The target is an Initiator Rep protein domain-containing protein from Acinetobacter, possibly a single domain of it.

Target sequence: MHSFSVKELDQLIENDLKEKKKSSKLLIGYKLFNDLMNDPKFYAEVTDSALSATKRKYKNLKIKITTDKYQLHFE

Starting nanobody, numbered sequentially along the chain: EVQLVESGGGLVQAGGSLRLSCAASGSDIRIDDMGWYRQAPGKQRVVVASISISGATDYSNSVKGRFTISRDNAKNTVYLQMNSLKPEDTAVYYCWLLDSSYDFYWGQGTQVTVSS

All structures and effects described here come from comparing computer-predicted complexes, not from measurement.

The first mutant is Tyr102→Asn, in the binder's CDR3. The tyrosine rests against target Lys64 and forms a backbone-to-backbone hydrogen bond with Ile65, in a strand of the target. Once the mutation is introduced, the predicted interaction weakens sharply. No reliable bound arrangement emerges, so there are no new contacts to read. In these surroundings, the ring may help hold the loop against the strand.

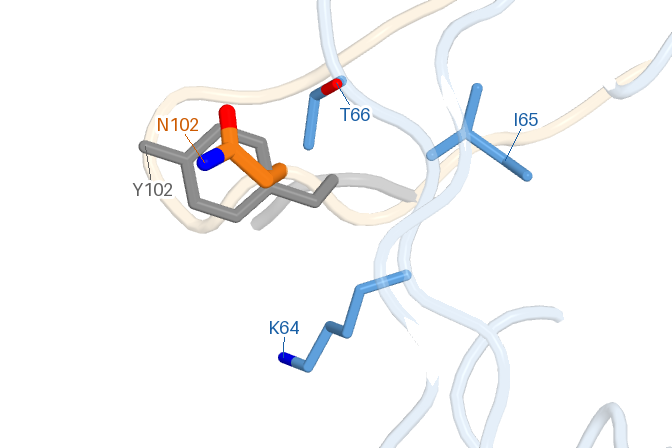
Tyr102→Asn beside target Lys64, Ile65 and Thr66, with the old side chain gray, the new one orange and target residues blue. Each close-up shows one of several predicted models, with close polar atoms joined by dashes; some don't hold up in repeat predictions, and the text doesn't count them.

Tyr102→Glu puts an acid in place of the same ring, next to target Lys64. From what the model says, this likely diminishes binding severely. Again the binder cannot be placed with confidence, which suggests that an opposite charge near the lysine is not enough to replace the tyrosine's packing.

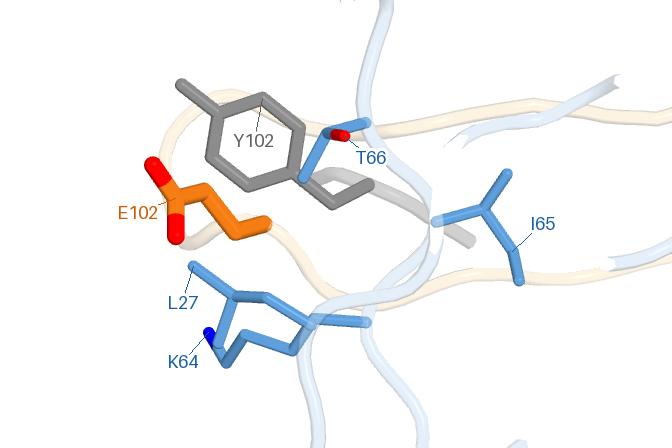
Tyr102→Glu with target Leu27, Lys64, Ile65 and Thr66.

Leu98→Ile alters a CDR3 residue that lies against target Ile65, Thr66 and Thr67. This variant gains predicted affinity and becomes the parent. The isoleucine keeps Ile65, gives up the threonines and reaches Tyr30 on a target helix, while binder Asp33 comes to touch Thr67. Moving the branch closer to the backbone probably lets the same nonpolar bulk fit better between helix and strand.

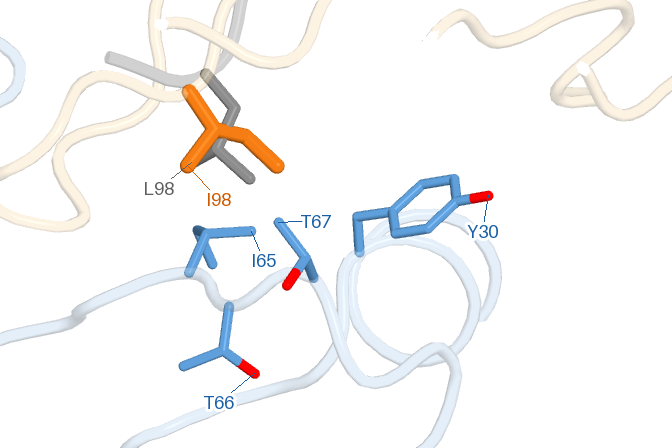
Leu98→Ile among target Tyr30, Ile65, Thr66 and Thr67.

Ser101→Asp/Tyr102→Asn changes two neighbors in CDR3. In the parent, the serine only grazes target Lys64, while the tyrosine packs against it and pairs with the Ile65 backbone. Predicted binding rises, and both mutations are carried forward. Asp101 makes a backbone hydrogen bond to Lys64. Asn102 preserves the tyrosine's contacts and adds a hydrogen bond from its side chain to the Ile65 backbone, plausibly securing the loop along the strand. The asparagine that fared badly alone is thus accommodated alongside Asp101 and Ile98, though the gain cannot be assigned to either new residue.

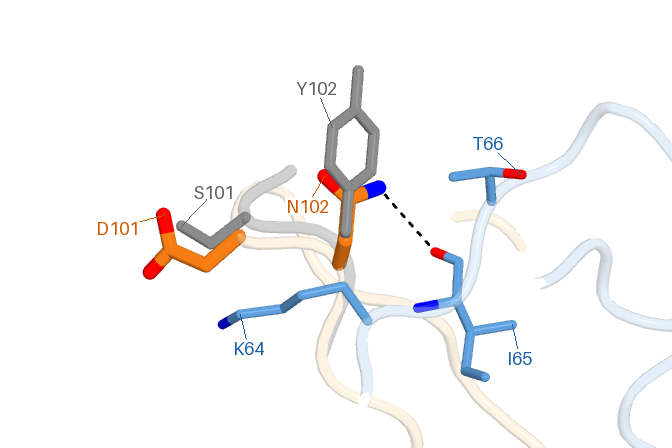
Ser101→Asp/Tyr102→Asn along target Lys64, Ile65 and Thr66.

Asp58→Asn removes the charge from a CDR2 residue that forms salt bridges with target Lys31 and Lys69. With the amide in place, the modelled interaction weakens, and the parent is retained. Asn58 merely brushes the two lysines and target Tyr30. Because the side chains are nearly the same size, the lost charge is the likely cause.

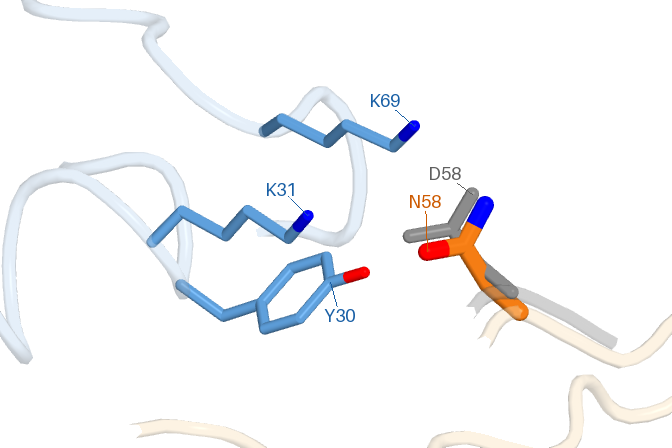
Asp58→Asn near target Tyr30, Lys31 and Lys69.

Asp58→Tyr/Phe104→Pro replaces that same aspartate together with a CDR3 phenylalanine that packs against target Phe33 and Ile65. The model indicates that the pair greatly diminishes binding. It finds no dependable complex. Tyrosine cannot form the salt bridges, and proline both removes an aromatic ring and constrains the backbone, so either could be responsible.

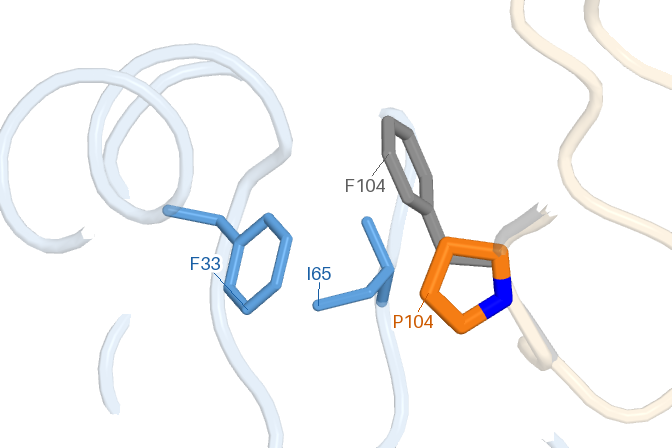
Phe104→Pro, overlaid on the parent's pose, with target Phe33 and Ile65.

Asp33→Ile/Asn102→Trp brings in two hydrophobic side chains. Binder Asp33, in CDR1, touches target Thr67, and Asn102 packs on Lys64 and hydrogen-bonds to Ile65. This mutant loses much of the parent's predicted affinity. Ile33 still touches Thr67, and the tryptophan spreads over target Leu27, Lys64, Ile65 and Thr66, keeping the backbone pairing but not the side-chain hydrogen bond. Broader contact evidently need not mean a better fit. The missing bond may matter, but the effects of the two mutations cannot be separated.

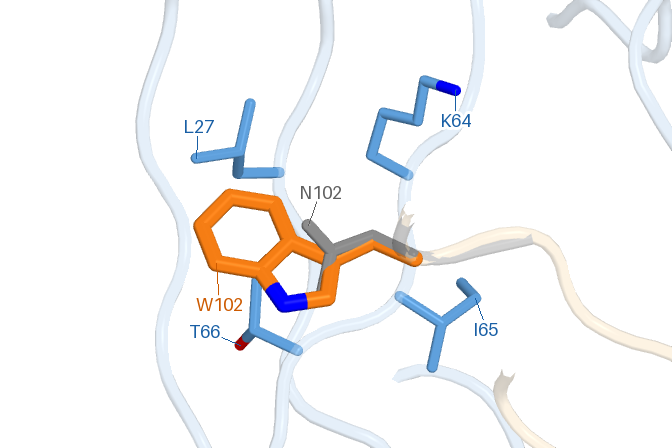
Asn102→Trp against target Leu27, Lys64, Ile65 and Thr66.

Asp58→Glu/Asp103→Asn makes two conservative exchanges. Binder Asp58 bridges target Lys31 and Lys69, while Asp103, in CDR3, rests on Thr54 and forms a salt bridge with Lys64. Given these mutations, computed binding drops steeply. Glu58 retains both salt bridges, and Asn103 stays on Thr54 but offers Lys64 only a hydrogen bond. The binder's framework Gln44 also loses its hydrogen bond to target Asn38. Neutralizing position 103 is a plausible cause, although the longer acid at 58 may also shift the binder.

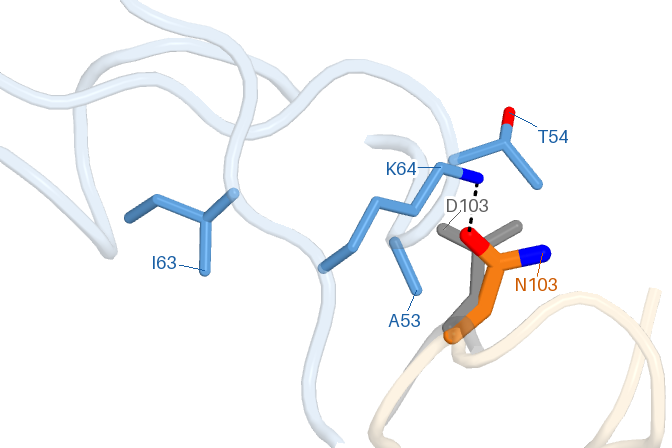
Asp103→Asn with target Ala53, Thr54, Ile63 and Lys64.

Asp58→Tyr/Phe104→Gln again replaces the binder's partner for the two lysines, this time with a flexible amide substituting for the ring against target Phe33 and Ile65. Once both are introduced, the predicted interaction becomes far weaker. The model settles on no convincing placement. Glutamine would seem ill suited to a nonpolar patch, but the simultaneous loss of the acid leaves its share uncertain.

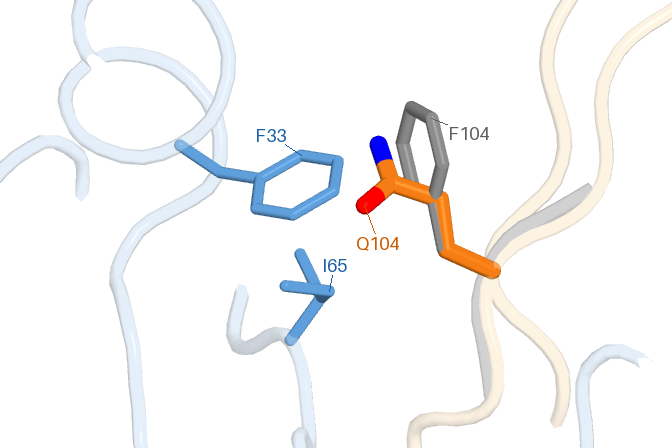
Phe104→Gln, superimposed on the parent's pose, facing target Phe33 and Ile65.

Trp96→Ser shrinks a residue at the base of CDR3 that packs against target Tyr30. According to the model, this likely diminishes binding by a wide margin. The mutant has no trustworthy docked structure. Serine cannot cover the tyrosine as the indole does, and the resulting gap may also leave the binder's own loop less well supported.

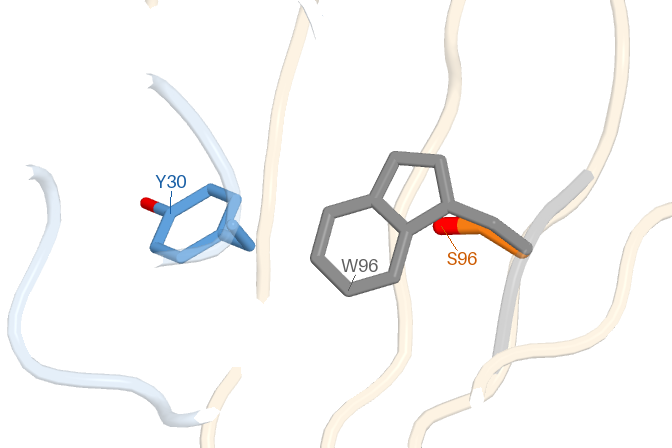
Trp96→Ser, placed on the parent's pose, beside target Tyr30.

Asp58→Ser puts a small hydroxyl side chain where the binder's carboxylate meets target Lys31 and Lys69. The variant loses a great deal of predicted affinity. Only a glancing contact with Lys69 survives. Serine lacks both the charge and the reach of aspartate, which may explain why it costs more than asparagine does.

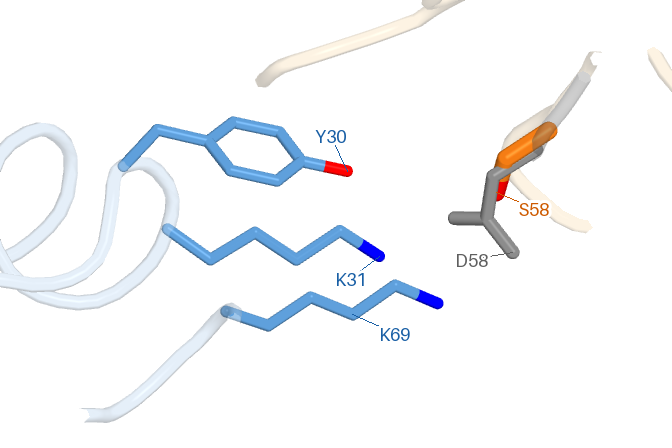
Asp58→Ser near target Tyr30, Lys31 and Lys69.

Phe104→Leu, made on its own, keeps a hydrophobic side chain at the binder position that contacts target Phe33 and Ile65. Modelled binding falls markedly. No bound arrangement is predicted with confidence. Hydrophobicity alone therefore appears insufficient, and the patch probably needs the size and flat face of the ring.

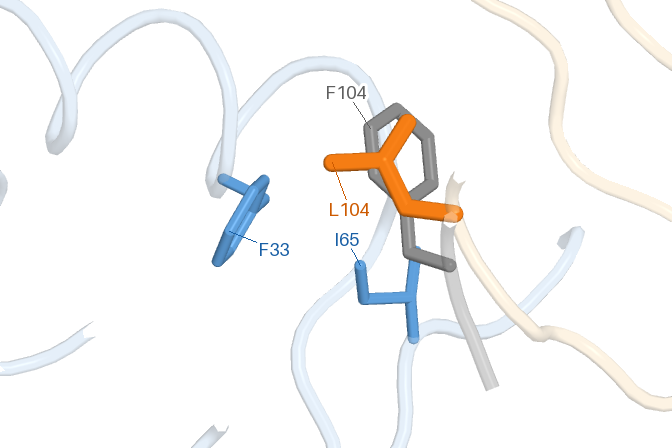
Phe104→Leu, overlaid on the parent's pose, with target Phe33 and Ile65.

Asp101→Ile changes a CDR3 residue whose link to target Lys64 is a backbone hydrogen bond. With isoleucine introduced, the predicted interaction weakens, and the parent stands. The hydrogen bond persists, so the contacts do not explain the loss. Aspartate may contribute a longer-range attraction to the lysine, or better suit the shape of the loop.

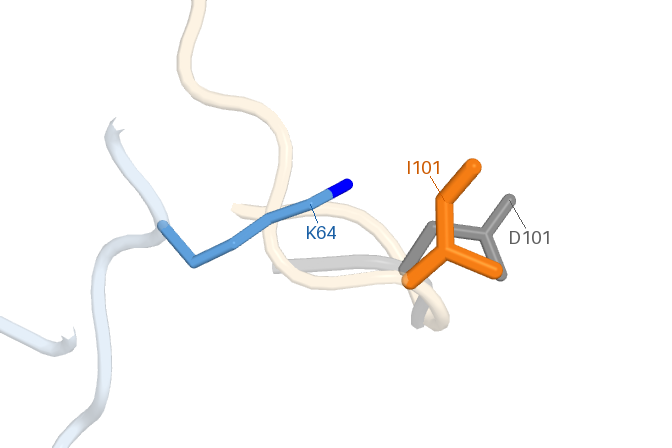
Asp101→Ile next to target Lys64.

Asp33→Met replaces the CDR1 acid that touches target Thr67. From what the model says, it likely enhances binding, and the mutant becomes the parent. Methionine keeps Thr67 and also reaches target Tyr30, joining binder Trp96 and Ile98 around that ring. A long, flexible, nonpolar chain can probably span a gap that neither aspartate nor the earlier isoleucine crosses.

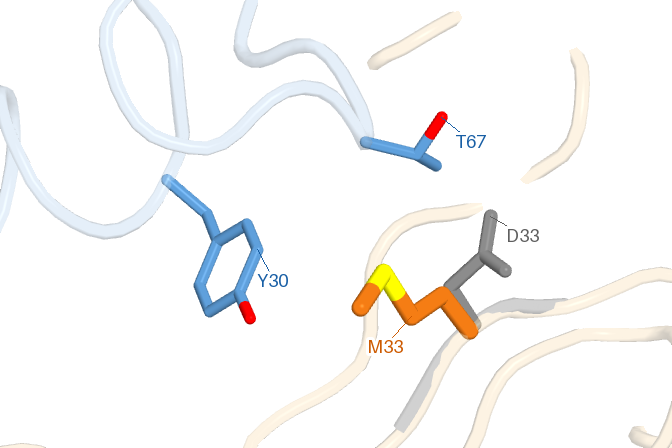
Asp33→Met with target Tyr30 and Thr67.

Asn102→Pro acts on the binder residue that packs against target Lys64 and bonds to Ile65 through both backbone and side chain. The proline variant loses predicted affinity and is set aside. Pro102 makes a backbone hydrogen bond to Lys64 and touches Thr66, but both bonds to Ile65 vanish, as does the bond from binder Asp101 to Lys64. Binder Ile98 trades Ile65 for Thr67, and framework Trp106 trades target Thr47 for Phe33. Proline has no backbone NH to donate and bends the chain, which likely disturbs the pairing with the strand.

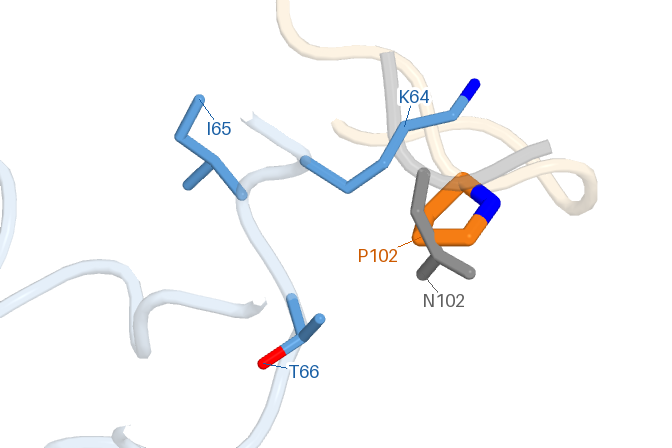
Asn102→Pro along target Lys64, Ile65 and Thr66.

Ile53→Lys places a positive charge at a CDR2 position that has no lasting contact with the target. Predicted binding rises, and the mutation is kept. The lysine makes no stable contact either, but binder Asp58 now packs against target Lys69 and Ile98 against Thr67. The benefit is presumably indirect, perhaps a small adjustment of the loops, and the contacts do not establish its cause.

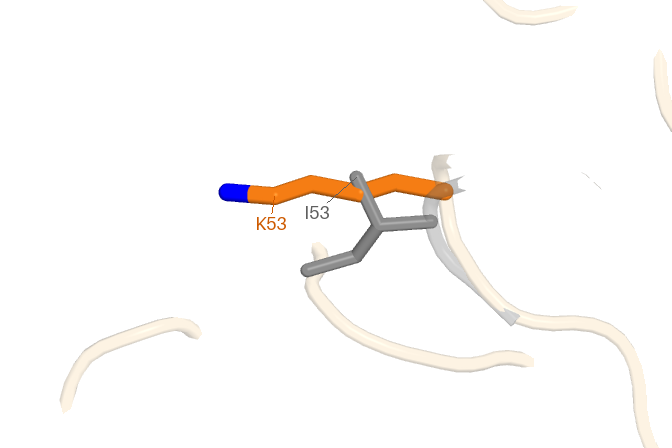
Ile53→Lys, with no target residue close enough to be drawn.

The best design combines Asp33→Met/Ile53→Lys/Leu98→Ile/Ser101→Asp/Tyr102→Asn. Its interface is modelled with confidence, and it is predicted to bind far better than the starting nanobody.

Final sequence: EVQLVESGGGLVQAGGSLRLSCAASGSDIRIDMMGWYRQAPGKQRVVVASISKSGATDYSNSVKGRFTISRDNAKNTVYLQMNSLKPEDTAVYYCWLIDSDNDFYWGQGTQVTVSS

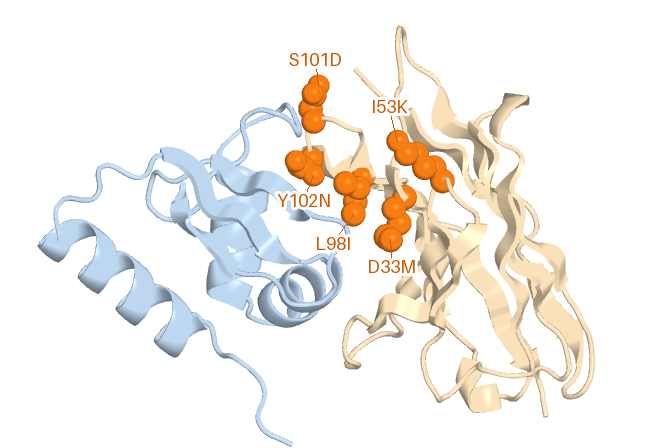
The final complex, with the target pale blue, the binder pale orange and the side chains that differ from the start shown as orange spheres.

Against this target, the predictions favor a closely fitted nonpolar center. Binder Trp96, Ile98 and Met33 gather around target Tyr30, and binder Phe104 supplies an aromatic face to target Phe33 and Ile65. Around that center they favor acids facing lysines: Asp58 for target Lys31 and Lys69 and, with less direct support, Asp101 and Asp103 near Lys64. Binder position 102 should keep its backbone pairing with target Ile65, with asparagine favored in the company of Asp101 and Ile98. Lys53 is preferred to isoleucine in the binder, although it stays clear of the target. Framework residues Gln44, Arg45, Val47 and Trp106 also lie against the target's helices, but their side-chain preferences are untested.

The predictions argue against shrinking the binder's aromatic residues at 96 and 104, neutralizing 58, putting isoleucine at 101 or placing proline at 102. They also caution against judging a residue apart from its neighbors, since the same asparagine at 102 is predicted to undermine one parent and belongs to the best design.